User: How does this starting nanobody sit on its target, an ABM domain-containing protein from a Caldilineaceae bacterium?

Target: MAWSTVVEFVHEYIVRDEARGRFELTFGPGGAWSNLFTRAAGFRGITVLRDKHTPQRFLTIEVWDSEEVRAAALHDHATAYAELEASLHPWIESSAAIGVFGIVNEATVRPPGSPRRRSADGTRGGRRPPHA

Starting binder: QVQLQESGGGLVQAGGSLRLSCAASGTTFSKYSVGWYRQAPGKERELVASISRDGSTYYADSVKGRFTISRDNAKNTVYLQMNSLKPEDTAVYYCAVLLGLFLGERPEALYWGQGTQVTVSS

Reply: It has no reliably predicted pose. All structures and binding outcomes here are computed, not measured. Numbering is sequential along each chain rather than by an antibody scheme. Each step makes swaps in the best binder so far, the parent sequence.

User: Suppose Gly100 to Ser and Leu103 to Ile are present. Is the binder predicted to be poorer?

Reply: Yes, poorer, so the parent sequence stays. Neither version has a dependable pose, so contacts cannot explain these CDR3 swaps.

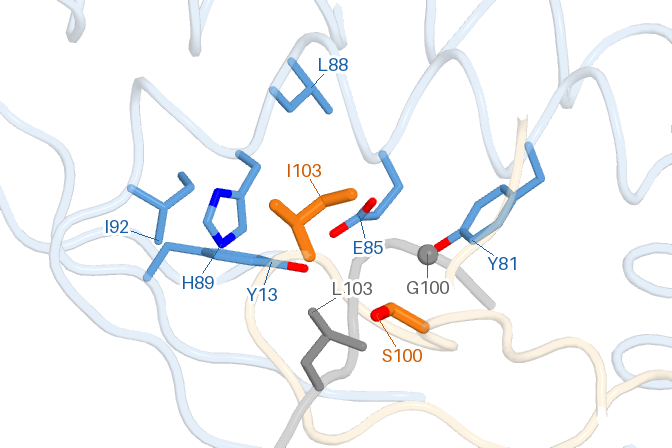
Gly100 to Ser and Leu103 to Ile, overlaid near target Glu85 and His89, with old side chains gray, new ones orange and target residues blue. Here and below, any dashes link polar atoms that lie close in one sampled model; the discussion ignores those that don't recur across predictions.

User: Do Lys31 to Arg and Leu99 to Met push predicted affinity up or down?

Reply: Down, and both are dropped. They preserve a positive charge in CDR1 and a hydrophobic side chain in CDR3, and the pose remains too uncertain to suggest a cause.

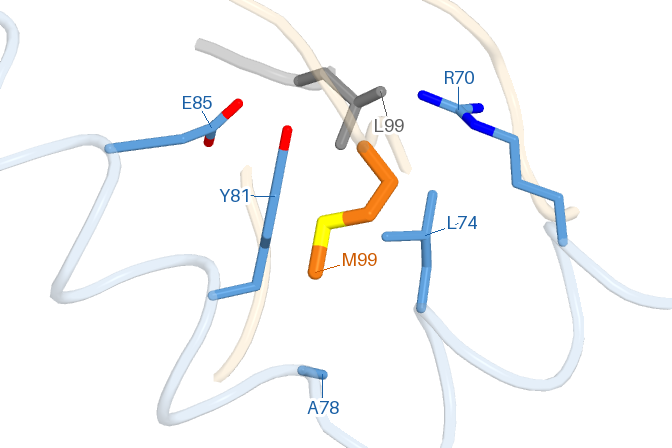
Leu99 to Met near target Leu74 and Tyr81.

User: With Lys31 to Tyr, Tyr32 to Trp and Glu105 to Ser, is modelled binding tighter or looser?

Reply: Far tighter, and a definite pose appears. In CDR1, Tyr31 rests against target Ala78, and Trp32 against target His75 and Ala78. In CDR3, Ser105 hydrogen-bonds to the backbone and side chain of target Ser95. Broad rings plausibly cover the helix around the small alanine, while serine fits beside the strand. No swap earns individual credit, and all three enter the parent sequence.

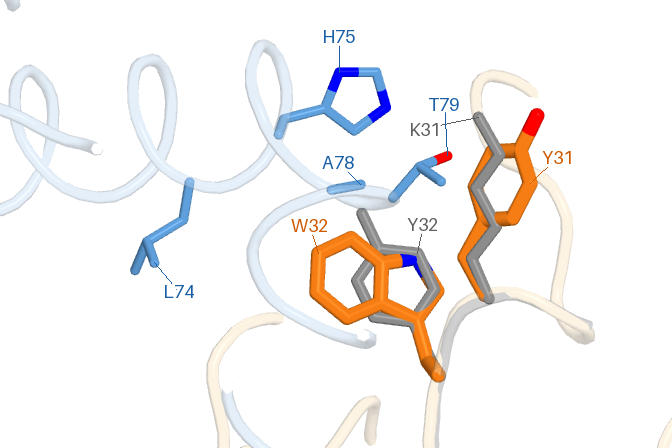
Lys31 to Tyr and Tyr32 to Trp, overlaid near target His75 and Ala78.

User: Is predicted binding lower or higher after Leu103 to Pro and Tyr111 to Asp?

Reply: Higher, and both carry forward. The old CDR3 residues only graze the target, whereas Pro103 lies against target His89 and Asp111 hydrogen-bonds to target His75. Binder Thr27 and Leu110 also gain contact with His75, and Trp32 with target Leu74. Binder Gly26 loses its backbone bond to His75, and Leu99 leaves target Leu74. Proline may stiffen the loop while aspartate gives the histidine a polar partner.

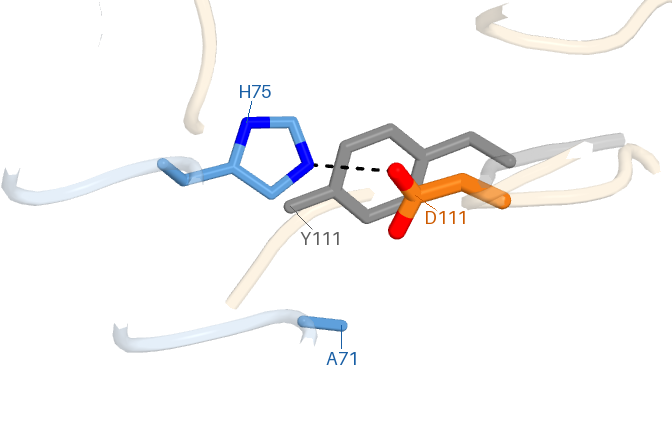
Tyr111 to Asp near target Ala71 and His75.

User: Suppose the next step is Ser30 to Arg. Is a poorer binder expected?

Reply: No, one about as good, and the parent sequence keeps Ser30. Neither residue makes lasting target contact from this CDR1 position, which probably explains the tolerance, although binder Leu99 loses touch with target Tyr81.

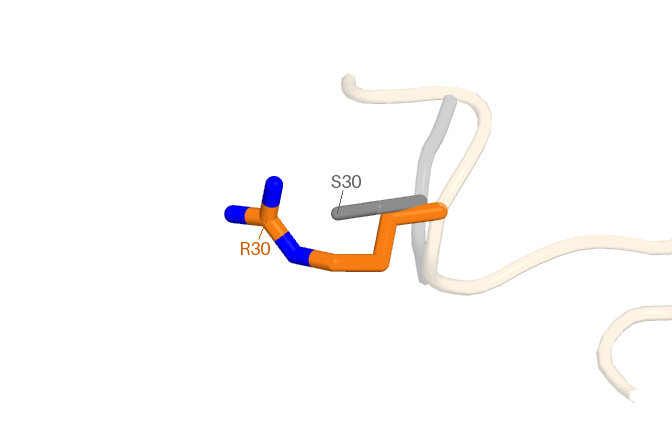
Ser30 to Arg, with no target residue close enough to draw.

User: Do Trp32 to Thr, Arg53 to Tyr and Leu110 to Glu move computed affinity up or down?

Reply: Sharply down, with no reliable pose, so none stays. In the parent sequence, Trp32 covers target Leu74, His75 and Ala78, and Leu110 meets target Ala71, Leu74 and His75. Arg53 in CDR2 touches target Ala82 and forms a salt bridge with target Glu85. Shrinking the ring, losing that charge pair or putting a carboxylate against a largely hydrophobic patch could each hurt.

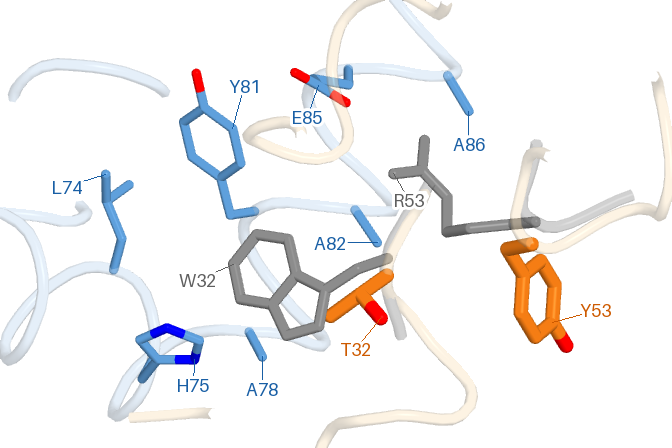
Trp32 to Thr and Arg53 to Tyr, overlaid near target His75, Ala78 and Glu85.

User: Is the Glu108 to Lys variant predicted to bind more tightly or more loosely?

Reply: Far more loosely, and its placement becomes uncertain. Glu108 in CDR3 hydrogen-bonds to target His11 and forms a salt bridge with target Arg70. Lysine would put like charges together, so this lone swap suggests the negative charge matters. Glu108 stays.

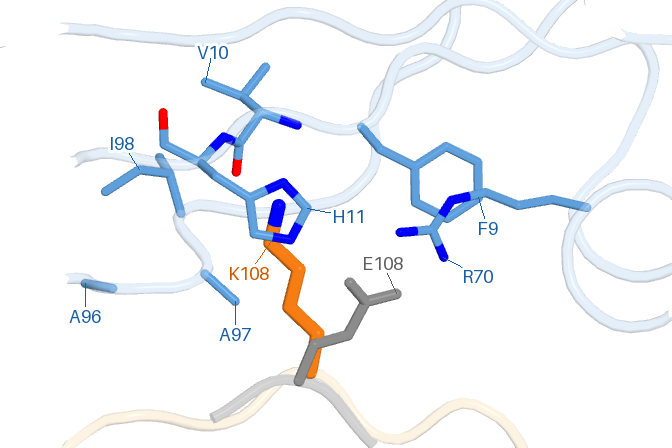
Glu108 to Lys, overlaid near target His11 and Arg70.

User: Is modelled binding lower or higher after Gly100 to Asn, Arg106 to Val and Leu110 to Val?

Reply: Much lower, without a settled pose, and all are discarded. Gly100 bonds through its backbone to target Glu85. Arg106 pairs backbone to backbone with target Ser95 and Ala97 and leans on target Ala96. Such bonds could survive a swap in principle, so altered loop shape or valine's shorter reach at 110 may be responsible.

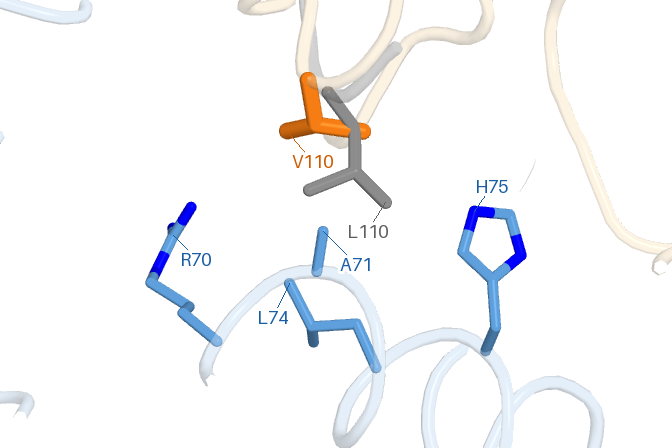
Leu110 to Val, overlaid near target Ala71, Leu74 and His75.

User: Suppose Tyr31 to Lys, Trp32 to Tyr and Pro103 to Leu come together. Is the prediction poorer?

Reply: Yes, far poorer, so the parent sequence holds. These reversions replace the rings lying on target Leu74, His75, Ala78 and Thr79, and the proline against target His89. Binder Ser105 and Asp111 remain, but evidently cannot secure a pose by themselves.

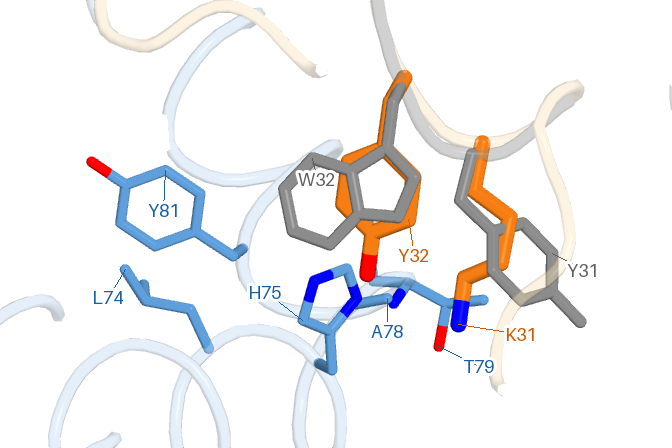
Tyr31 to Lys and Trp32 to Tyr, overlaid near target His75, Ala78 and Thr79.

User: Do Trp32 to Phe, Pro103 to Leu and Asp111 to Tyr send expected affinity up or down?

Reply: Far down, though a pose survives, and none is kept. Phe32 still meets target His75 and Ala78 but misses Leu74. Leu103 has no steady partner, and Tyr111 trades the hydrogen bond to target His75 for contact with target Ala71. Binder Leu110 also leaves that histidine, while Gly26 and Leu99 regain their earlier contacts. A poorer fit around the helix may contribute.

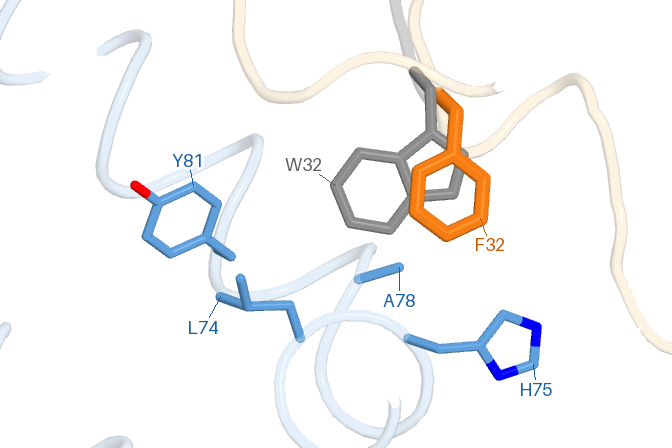
Trp32 to Phe near target Leu74, His75 and Ala78.

User: Does Gly100 to Leu give tighter or looser predicted binding than the parent sequence?

Reply: Tighter, and it carries forward. Leu100 keeps the backbone hydrogen bond to target Glu85 and adds packing against target His11, Tyr13 and Glu85. It apparently fills space between helix and sheet that glycine leaves empty.

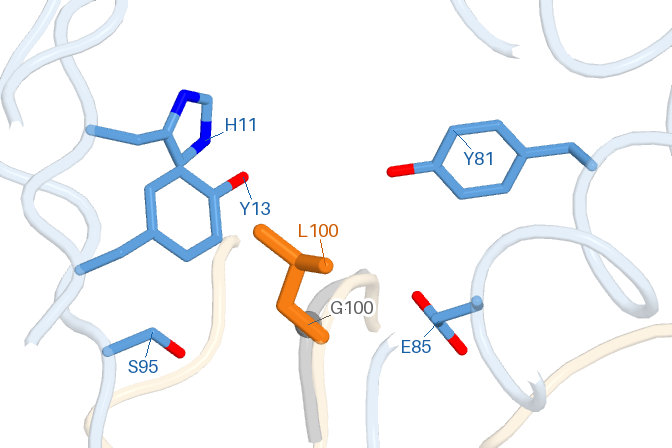
Gly100 to Leu near target His11, Tyr13 and Glu85.

User: Is computed binding lower or higher after Pro107 to Met?

Reply: Much lower, with no trustworthy pose, so Pro107 stays. It only brushes target Ala97, so contacts do not explain the loss. Its ring may shape CDR3 to position its neighbours, Arg106 and Glu108.

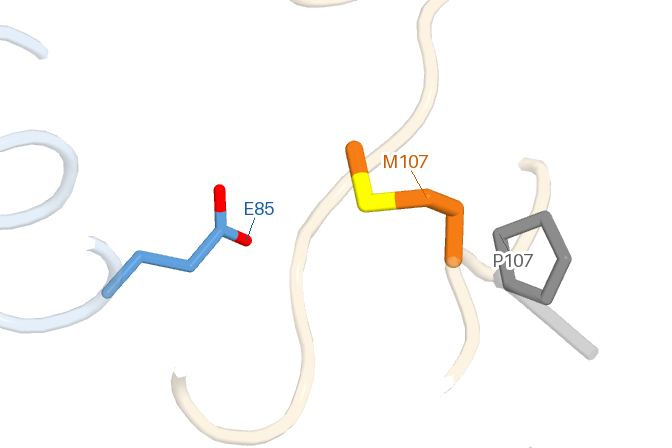
Pro107 to Met, overlaid with target Glu85 drawn.

User: Suppose the binder carries Leu100 to Ile and Leu110 to Trp. Is it predicted to be poorer?

Reply: Yes, far poorer, and the pose is unresolved, so both leucines remain. Isoleucine branches nearer the backbone and may fit badly beside target His11 and Tyr13, while tryptophan may crowd target Ala71, Leu74 and His75. This step cannot separate the two.

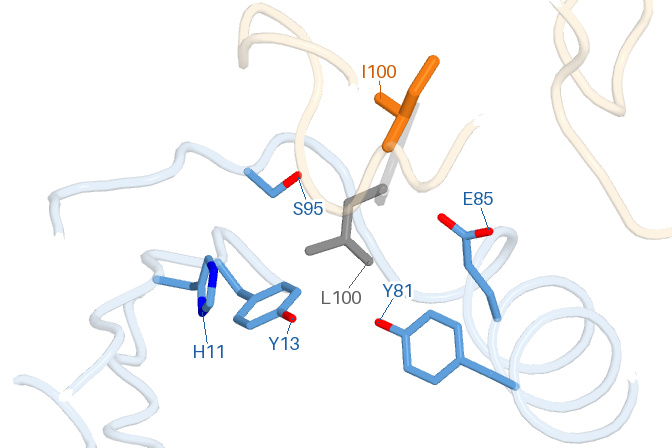
Leu100 to Ile near target His11, Tyr13 and Glu85.

User: Do Leu99 to Phe and Ser105 to Tyr push modelled affinity up or down?

Reply: Steeply down, leaving no clear pose, and both are dropped. Leu99 rests on target Tyr81, and Ser105 hydrogen-bonds to the backbone of target Ser95. Either CDR3 site may lack room for an aromatic ring.

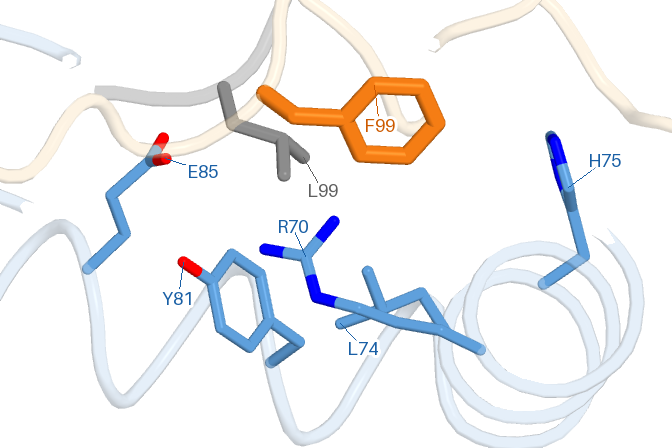
Leu99 to Phe, overlaid near target Leu74 and Tyr81.

User: With Trp32 to Ser, Leu100 to Val and Pro107 to Leu, is binding expected to be tighter or looser?

Reply: Far looser, with no dependable placement, so the parent sequence stands. Serine cannot cover the target helix as tryptophan does, and valine may fall short of target His11 and Tyr13. Losing Pro107 could also suffice, given the methionine result.

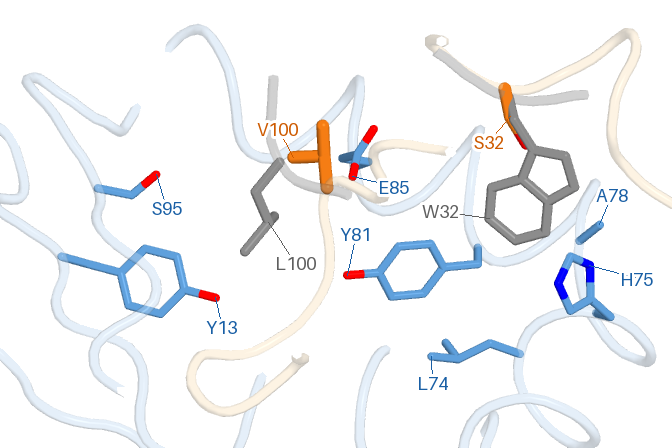
Trp32 to Ser and Leu100 to Val, overlaid near target Tyr13, His75 and Glu85.

User: Is predicted binding lower or higher after Phe102 to Ile and Asp111 to Ser?

Reply: Much lower, again without a firm pose, and neither is kept. Phe102 in CDR3 lies against target Glu85 and His89, and Asp111 bonds to target His75. Losing the flat ring, the carboxylate or both is the likely cause.

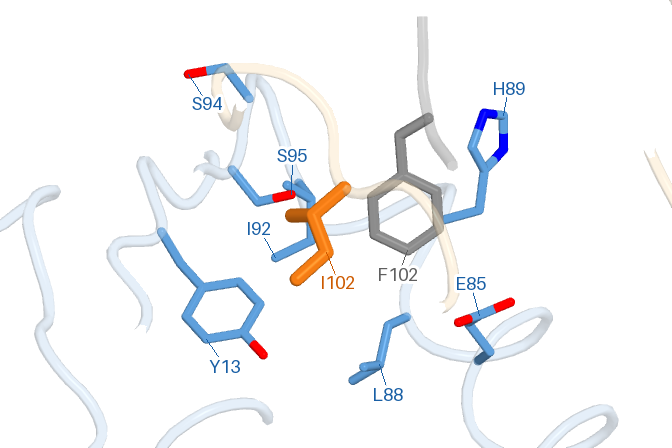
Phe102 to Ile, overlaid near target Glu85 and His89.

User: Which design is best overall, and what does this target want?

Reply: The best carries Lys31 to Tyr, Tyr32 to Trp, Gly100 to Leu, Leu103 to Pro, Glu105 to Ser and Tyr111 to Asp. It is predicted to bind far better than the start, with a confident interface.

Final binder: QVQLQESGGGLVQAGGSLRLSCAASGTTFSYWSVGWYRQAPGKERELVASISRDGSTYYADSVKGRFTISRDNAKNTVYLQMNSLKPEDTAVYYCAVLLLLFPGSRPEALDWGQGTQVTVSS

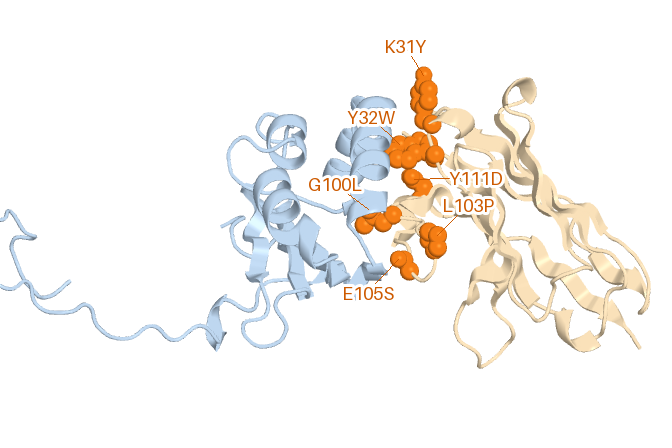
The final complex, with the target pale blue, the binder pale orange and side chains that differ from the start as orange spheres.

Along the target's helical face, the predictions favor broad aromatics at binder positions 31 and 32, leucines at 99 and 110, and aspartate at 111 for target His75. Further along, binder Arg53 bonds to the backbone of target Ala82, while Phe102 and Pro103 cover target His89. Toward the sheet, they favor leucine at 100, a small polar residue at 105, backbone pairing at 106, proline at 107 and an acid at 108 facing target Arg70.

Single swaps support Leu100, Pro107 and Glu108 most directly, while the other preferences rest on grouped swaps and contacts. The predictions argue against a positive charge at 108 or replacing Pro107 and, less certainly, against shrinking Trp32, branching near the backbone at 100, or bulky rings at 99, 105 and 110.